Side-chain changes in an antibody Fv modelled against a Pseudovibrio DUF2267 protein

The starting design was a 220-residue antibody Fv, a pair of heavy and light variable domains, set against a DUF2267 domain-containing protein from Pseudovibrio.

Target sequence: MPQEYQLASQQYEAFLLDAMESMDLVTRNRTYTCVQATLLAFRNRLTAEQVLTFADTLPVVLRAIFTSGWSRDDFNPEFGTMEDWVADAKALRRLHNFSDDKTPAGVAKVLRRHVDLPHFEQVLQQIGPDAMQFWGFESTAEAEAS

Starting design: VH: EVQLQESGPSLVKPSQTLSLTCSVTGDSIIDWYWSWIRKFPGNKLEYMGYINANGSTYYHPSLKSRISITRDTSKNQYYLQLNSVTTEDTATYYCARGSLQYWGQGTSVTVSS VL: DIVLTQSPATLSVTPGDSVSLSCRASQSISKFLHWYQQKSHESPRLLIKYANQLMSGIPSRFSGSGSGTDFTLSINSVETEDFGMYFCQQSKQTLLTFGGGTKLEIK

Here is the predicted structure of the unmutated complex.
């Protein structure tokens, strides 16, 4: 069995605790909800091929969260802005305490610490500049010009 | 905006260890991956390696036996150590963030007796 | 290792000329090719990433093209501030490599 599968629970626990501390969240369940909502908001903007390619960049438990319940009918071809991503994340979870507009940015900051970042960056560039921006990478001149 | 600045000795004797510091402002080094690059006389650039956000490293295969990249997250600095240097290690050394969008100013290092 | 071969080694031109710089990869690198300018006593400056994406603040007279193994940096109407070294760099593999450079100099 590959080591990543043997250590999956430990790696997920480390990620979850990092997210709780970094985002000042009190419970594991609320932290899970914030992470899931952010991943699903991003997933909804990807084609099937892009979903599979991005999923391969994630730690094993997050990969399972990201791919669970995927449907081709979820695809939204308009990538949108930070405000749209926040709105989608809030809409995917009906918890009143999920009202912080910085939740996607907070999750992005933590996730970057838990992936092979050069590979993660390369995959996001293949998807496009909006995917890069979603996860906190610097945008191109095209994005800045608008 | 992120800024990087190299510091260290400008002269190192053969067989000694070259030690350089990259000081980073405007970003936390735990949020990105960080590289060392050098430029030899004659304008040849060589990618030396990186330290990932989680502290893991990658090194150029030809340097792997004598290179070390480390960091001190409390000082927001990362470091290059190159052991057993020769005159062939004379170069300008740069630190850079990630995919090499942000570079330091460079520091010239001469290896000679 | 992916070898990047830049040609020509030197271009001598008059301001106002349009030029093209070539970078050829030893194997396909898709669009993972980037262009840098380095002037005397300065650090490299990223001009174009991913073959054709112009970075913020870079003049529109710079453009890039190509995919696979053959890439081109074009400068339409060279200005005096454009003289210096130009490097290509690939990021297809973890081991990043650079081309040998093209020196753009005044005729």
């Amino acid at each position: 069995m590959p080591q990543e599968y043997q250590l999956a629970s430990q790696q997920y626990e480390a990620f979850l605790l990092d997210a709780m501390e970094s985002m000042d969240l009190v419970t594991r369940n609320r932290t899970y909800t914030c992470v899931q909502a952010t991943l699903l908001a991003f997933r909804n903007r990807l084609t099937a091929e892009q979903v599979l390619t991005f999923a391969d960049t994630l730690p094993v438990v997050l990969r399972a969260i990201f791919t669970s319940g995927w449907s081709r009918d979820d695809f939204n071809p308009e990538f949108g802005t930070m405000e749209d991503w926040v709105a989608d994340a809030k809409a995917l979870r009906r918890l009143h305490n999920f009202s912080d507009d910085k939740t996607p940015a907070g999750v992005a900051k933590v996730l970057r610490r838990h992936v092979d970042l050069p590979h993660f960056e390369q995959v996001l560039q293949q998807i496009g500049p909006d995917a890069m921006q979603f996860w906190g990478f610097e945008s191109t001149a095209e994005a800045e010009a608008s | 905006e992120v800024q990087l600045q190299e510091s260290g000795p400008s002269l190192v004797k053969p067989s000694q260890t070259l030690s350089l510091t990259c000081s980073v402002t405007g970003d936390s080094i735990i949020d990105w991956y960080w590289s060392w690059i050098r430029k030899f006389p004659g304008n040849k650039l060589e990618y030396m390696g990186y330290i990932n956000a989680n502290g893991s490293t990658y090194y150029h295969p030809s340097l792997k036996s004598r290179i070390s990249i480390t960091r001190d997250t409390s000082k927001n600095q990362y470091y290059l150590q190159l052991n057993s240097v020769t005159t062939e290690d004379t170069a300008t050394y740069y630190c850079a963030r990630g995919s090499l969008q942000y570079w330091g100013q460079g520091t010239s290092v001469t290896v000679s007796s | 290792d992916i070898v990047l071969t830049q040609s020509p080694a030197t271009l001598s031109v008059t301001p106002g000329d349009s030029v093209s710089l070539s970078c050829r990869a030893s194997q396909s690198i898709s669009k993972f090719l980037h262009w840098y300018q380095q002037k005397s006593h300065e650090s490299p400056r990223l001009l174009i990433k991913y073959a054709n994406q112009l970075m913020s603040g870079i003049p529109s007279r710079f453009s890039g093209s190509g995919s696979g193994t053959d890439f081109t940096l074009s400068i339409n109407s060279v200005e005096t501030e454009d003289f210096g070294m130009y490097f290509c760099q690939q990021s297809k593999q973890t081991l990043l490599t650079f081309g040998g450079g093209t020196k753009l100099e005044i005729k």

Numbering runs sequentially along each chain, and antibody residues are marked heavy or light. In CDR-H1, heavy D31 lay against target K109 and formed a salt bridge with target R113, while heavy W32 rested on target R112 and F137. Heavy Y33 covered target L117 and P118 and hydrogen-bonded to target E121. Heavy Y50 also met target P118, and heavy Y102 bonded to target E138.

Light F32 leaned on target Q122 and Q126, light Y50 on target Q125, and light S56 on target A141 and E144. The backbones of light S91 and K92 hydrogen-bonded to target Q122. All structures and outcomes here were computed, and none was measured. Each candidate was built from, and compared with, the best design so far, called the reference.

The first candidate, heavy A53->R in CDR-H2, was predicted to destabilize the complex. The alanine had grazed target R112, R113 and L117, and with arginine there was no reliable pose to inspect. A long, positive side chain may have been unwelcome so close to the target's own arginines. The alanine stayed.

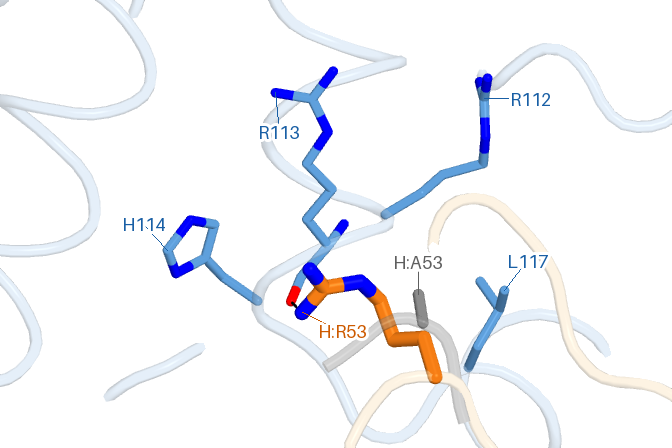
Heavy A53->R, with the old side chain in gray, the new one in orange, and target R112, R113, H114 and L117 in blue. In every panel, a dashed line is a polar contact in that particular model; the text follows the consensus of the predictions, so the two can differ.

Heavy I30->D, in CDR-H1, was expected to help. Both side chains only brushed target R113, but their neighbours adjusted: heavy D31 left target K109 and moved its salt bridge from target R113 to R112, and heavy W32 gained contact with target L117. An acid plausibly suited this basic helix even without a salt bridge of its own. This candidate became the reference.

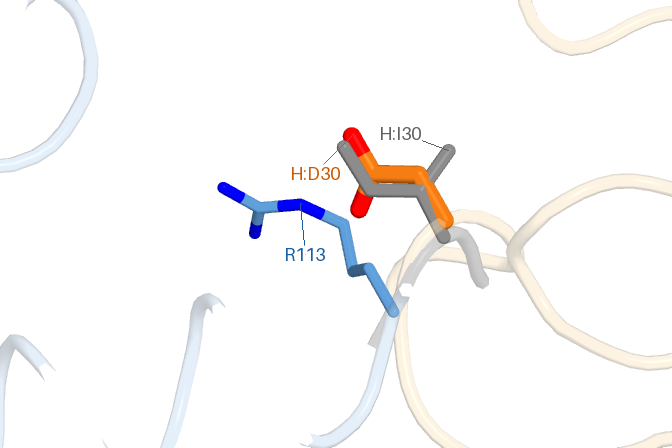
Heavy I30->D beside target R113.

In CDR-H2, heavy N52->Q was predicted to stabilize the complex and was carried forward. Glutamine offers the same amide on a longer arm, and it kept the hydrogen bond to the backbone of target L117. Meanwhile, heavy W32 lost its contact with target L117, and heavy Y50 lost a hydrogen bond to target D116. The contacts did not explain the gain.

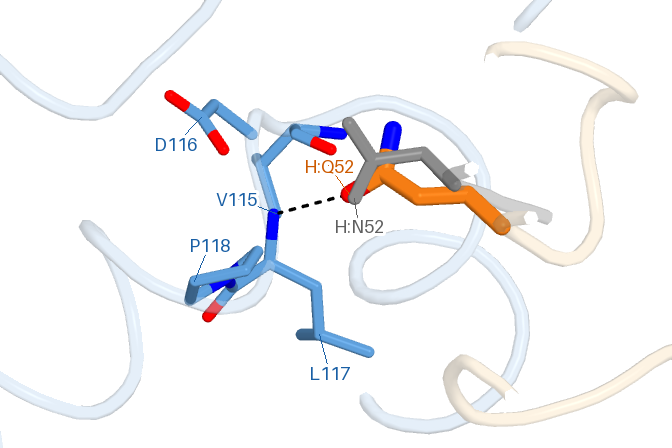
Heavy N52->Q with target V115, D116, L117 and P118.

The next change, heavy Y33->M in CDR-H1, was expected to hurt badly. Tyrosine had laid its ring on target L117 and P118 while hydrogen-bonding to target E121. Methionine is hydrophobic but has neither a flat ring nor a hydroxyl, so it probably could not do the same job. The candidate could not be placed with confidence and was dropped.

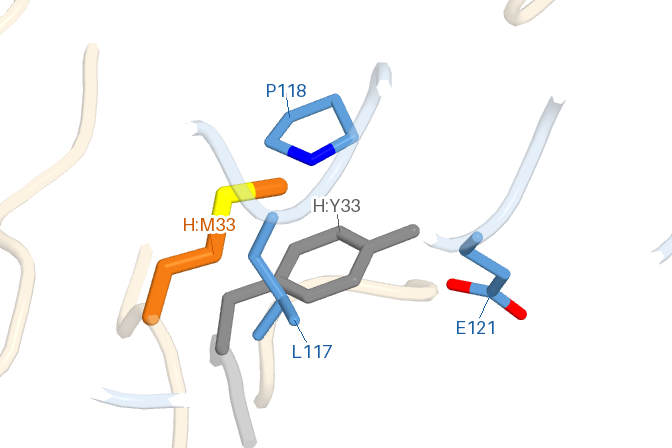
Heavy Y33->M with target L117, P118 and E121.

At the same position, heavy Y33->N was predicted to destabilize the complex severely. Its pose was also uncertain. Asparagine can donate a hydrogen bond, but it is much shorter than tyrosine and probably could not reach target E121 from the same backbone position.

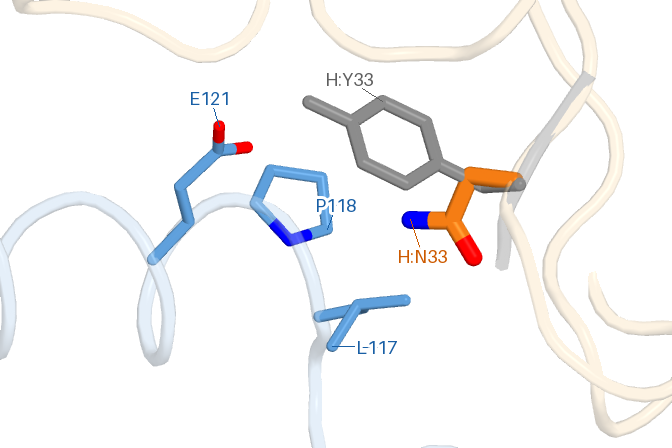
Heavy Y33->N, laid onto the earlier design's pose, with target L117, P118 and E121.

With heavy Y33->G, the prediction was a large loss of stability, again without a dependable pose. Glycine left no side chain to meet target L117, P118 or E121, and it may also have loosened the loop. The reference kept its tyrosine.

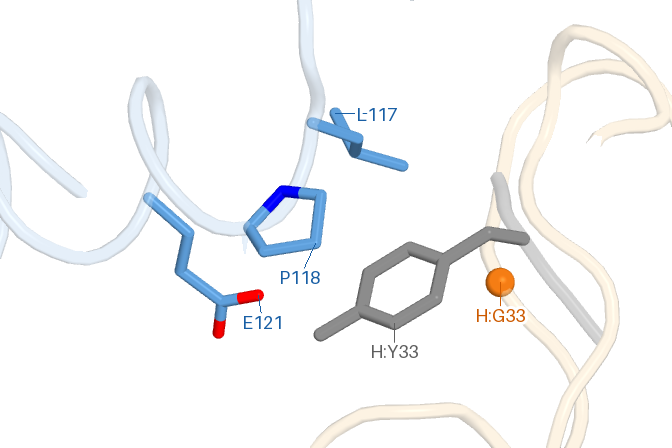
Heavy Y33->G near target L117, P118 and E121.

Light Y50->D, in CDR-L2, was expected to make little difference. The tyrosine had rested on target Q125, which the aspartate hardly reached. Elsewhere, light Q53 gained contact with target P129, and heavy A53 lost contact with target R113. This ring seemed dispensable, although the new contact may have offset its removal. The change was not kept.

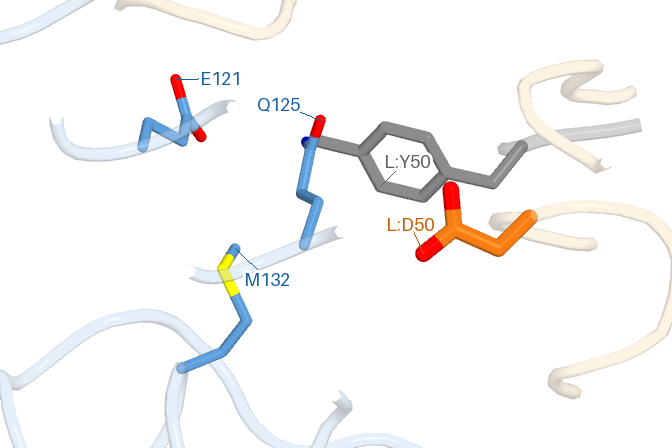
Light Y50->D with target E121, Q125 and M132.

In CDR-H3, heavy S99->H left the predicted stability about where it was. Serine had hydrogen-bonded to target E121, whereas histidine simply lay against it. New hydrogen bonds joined light Y50 to target E121, light K49 to the backbone of target E138, and the backbone of heavy D30 to target R113. Gains and losses may have cancelled, and the serine stayed.

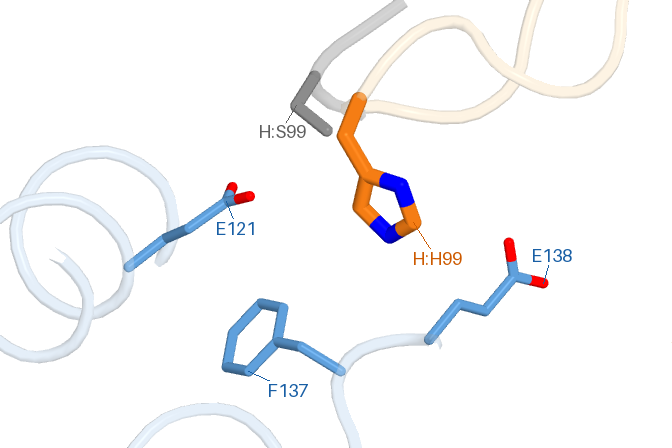
Heavy S99->H with target E121, F137 and E138.

Back in CDR-H1, heavy Y33->F was predicted to destabilize the complex strongly. Phenylalanine is tyrosine without the hydroxyl, which made this a clean comparison: the ring still covered target L117 and P118, but the hydrogen bond to target E121 was gone. Ring contact alone was evidently not enough. The simplest reading of all the replacements here was that the position needed a donor held within reach of that carboxylate.

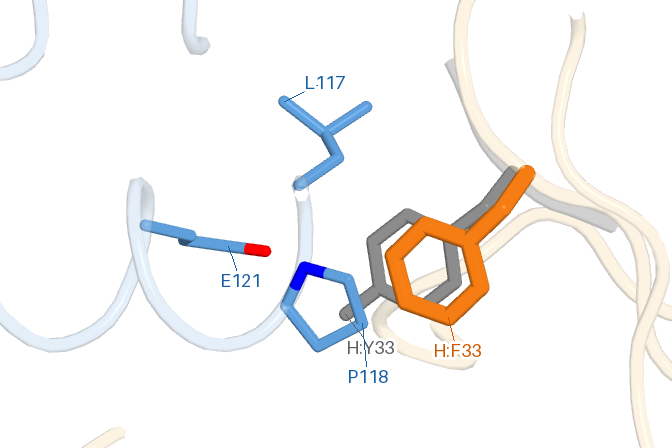
Heavy Y33->F beside target L117, P118 and E121.

Heavy D31->Y, in the same loop, was expected to hurt a great deal. In the reference, the aspartate formed a salt bridge with target R112. The tyrosine candidate had no trustworthy pose, but losing a negative charge and adding bulk beside a basic helix offered a likely explanation. The aspartate was retained.

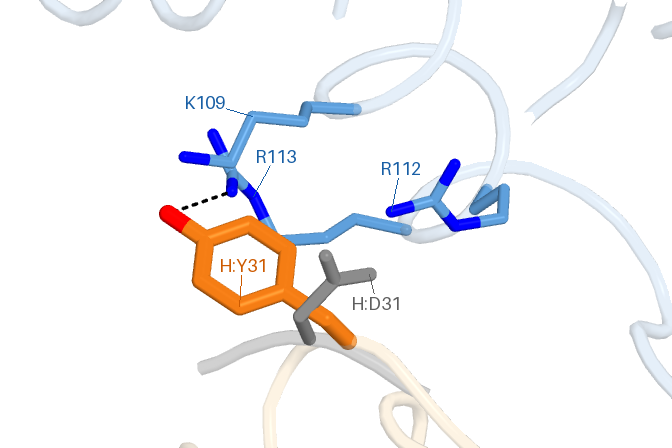
Heavy D31->Y with target K109, R112 and R113.

For heavy Q52->Y in CDR-H2, the prediction was a much less stable complex. Asparagine and glutamine had each hydrogen-bonded to the backbone of target L117, and a rigid ring may have been too bulky to approach the main chain as those amides did. No reliable pose was available to check this idea, and glutamine remained.

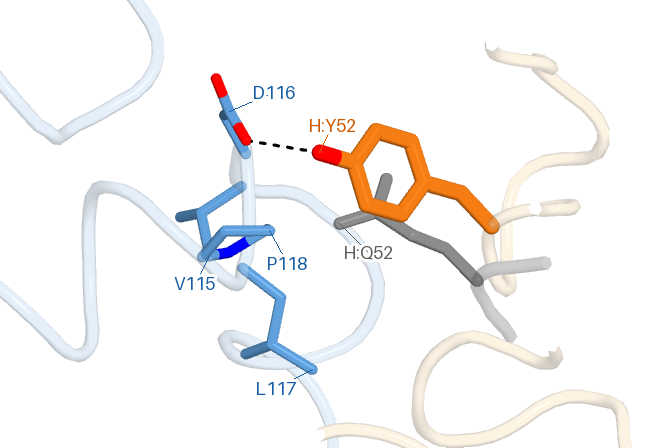
Heavy Q52->Y near target V115, D116, L117 and P118.

Light F32->E, in CDR-L1, was predicted to destabilize the complex greatly. Phenylalanine had lain across target Q122 and Q126. With glutamate the antibody shifted, leaving the new side chain in only glancing contact with target S139 and T140, and heavy A53 came away from target R113. Although glutamines are polar, their methylenes and flat amides can support a ring, and a flexible, charged side chain was probably a poor substitute. The change was discarded.

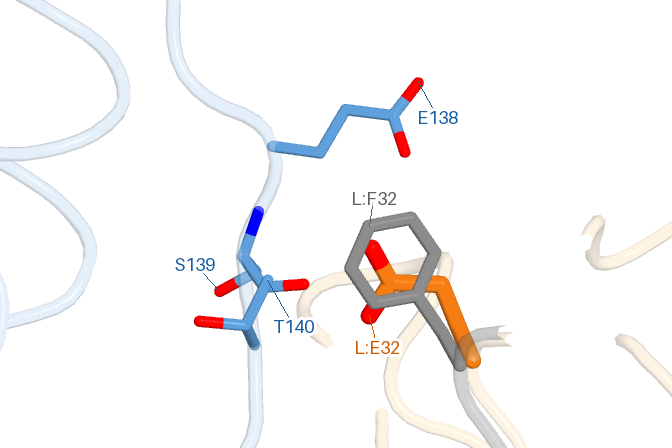
Light F32->E, with the old binder laid onto the new pose, near target E138, S139 and T140.

Another candidate carried heavy W32->E in CDR-H1 and was expected to hurt severely. Tryptophan had spread over target R112, G136 and F137, while glutamate merely skimmed target L117. Heavy Y50 regained its hydrogen bond to target D116, but that did not rescue the candidate. An acid near target R112 might look attractive, yet no salt bridge formed, and the broad indole surface seemed to be what mattered. Tryptophan stayed.

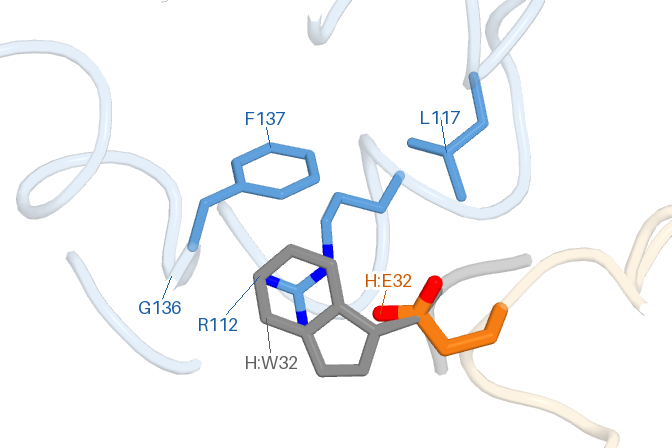
Heavy W32->E with target R112, L117, G136 and F137.

Light S91->T, in CDR-L3, was expected neither to help nor to hurt. Both residues hydrogen-bonded to target Q122 through their own backbone, which probably explained why an added methyl group mattered little. Heavy D30 gained a salt bridge with target K109 and a bond from its backbone to target R113, without any clear overall benefit. The reference was unchanged.

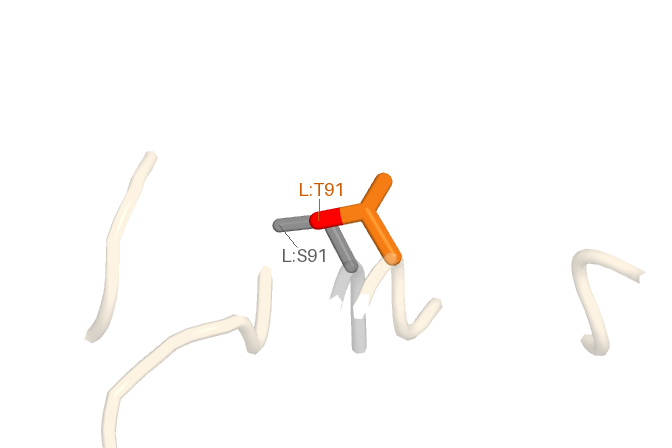
Light S91->T, with no target residue close enough to be drawn.

In CDR-H3, heavy Q101->K was predicted to destabilize the complex. Glutamine had made no consistent contact with the target, whereas lysine formed a salt bridge with target E142. The contacts therefore did not account for the result, a reminder that a new ion pair need not be a net gain. The change was set aside.

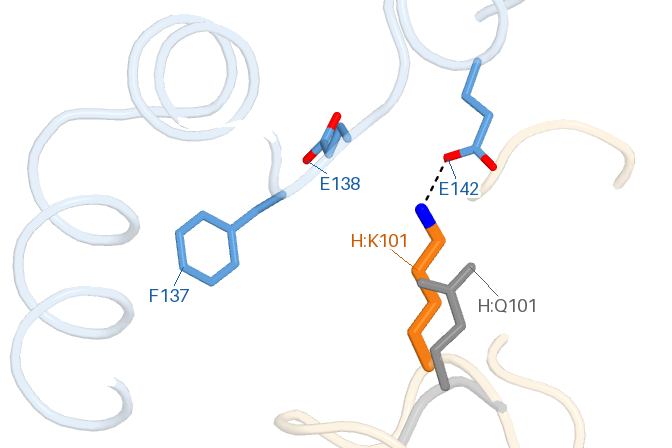
Heavy Q101->K with target F137, E138 and E142.

In CDR-L3, light T94->K was predicted to stabilize the complex. Threonine had lacked a regular partner, but lysine reached target D116, in a loop, and formed a salt bridge. The backbone of heavy D30 also bonded to target R113, and heavy Q52 settled against target L117. Lysine's length and charge probably let a previously idle position join the interface. This candidate became the reference.

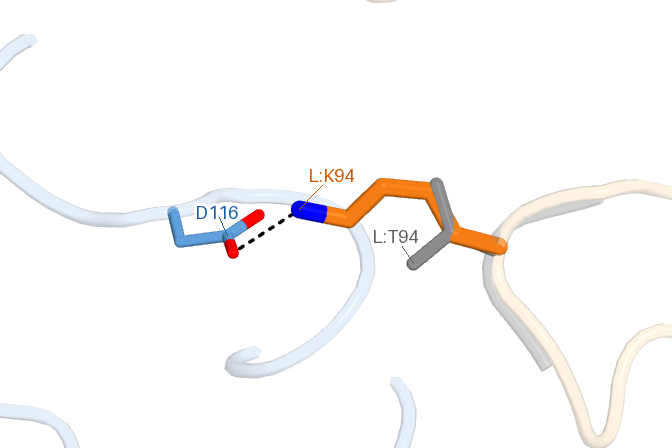
Light T94->K beside target D116.

Light Y50->V, in CDR-L2, was expected to help and was kept. Valine preserved the contact with target Q125 that aspartate had largely given up. Heavy Q52 gained a hydrogen bond to the backbone of target R112, heavy Q101 came to rest on target E138, and light K49 bonded to that glutamate's backbone, though heavy A53 lost contact with target R113. A compact hydrophobic side chain may have held target Q125 while letting the surrounding residues fit more closely.

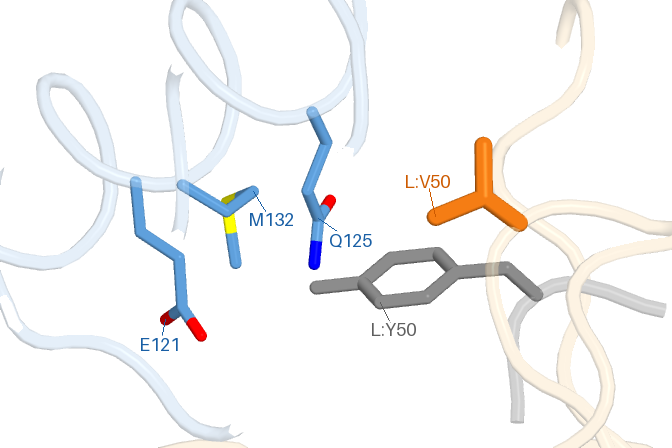
Light Y50->V with target E121, Q125 and M132.

The best design overall combined heavy I30->D + heavy N52->Q + light T94->K + light Y50->V. It was predicted to form a far more stable complex than the starting design, and its interface was modelled with confidence.

Final design: VH: EVQLQESGPSLVKPSQTLSLTCSVTGDSIDDWYWSWIRKFPGNKLEYMGYIQANGSTYYHPSLKSRISITRDTSKNQYYLQLNSVTTEDTATYYCARGSLQYWGQGTSVTVSS VL: DIVLTQSPATLSVTPGDSVSLSCRASQSISKFLHWYQQKSHESPRLLIKVANQLMSGIPSRFSGSGSGTDFTLSINSVETEDFGMYFCQQSKQKLLTFGGGTKLEIK

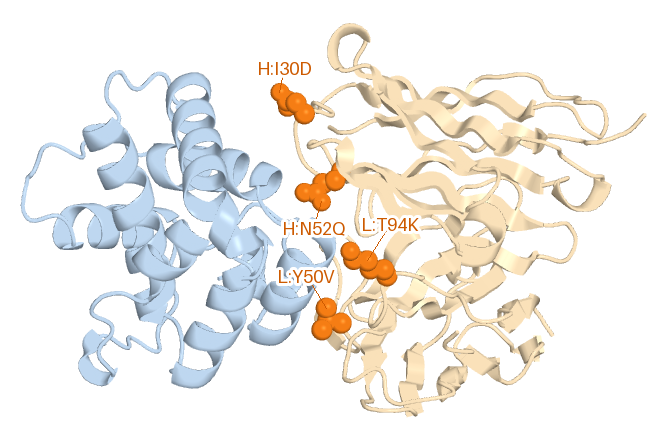
The whole final complex, with the target in pale blue, the binder in pale orange, and side chains that differ from the start as orange spheres.

Against this target, the predictions favored a binder anchored by CDR-H1: an acid at heavy 31 for target R112, a broad aromatic at heavy 32 over target R112, G136 and F137, and tyrosine at heavy 33, with its ring on target L117 and P118 and its hydroxyl reaching target E121. They also favored keeping the ring at light 32 against target Q122. Around that core, they preferred aspartate at heavy 30 near the basic helix, glutamine at heavy 52 for the target's backbone, lysine at light 94 for target D116, and a compact hydrophobic residue, valine, at light 50 against target Q125.

The predictions argued against replacing heavy Y33, even with phenylalanine, against exchanging heavy W32 or light F32 for an acid, and against a bulky ring at heavy 31 or heavy 52. The effect of added positive charge depended on its location: it was expected to help at light 94 but to hurt at heavy 53, beside the target's arginines, and at heavy 101, even with a salt bridge.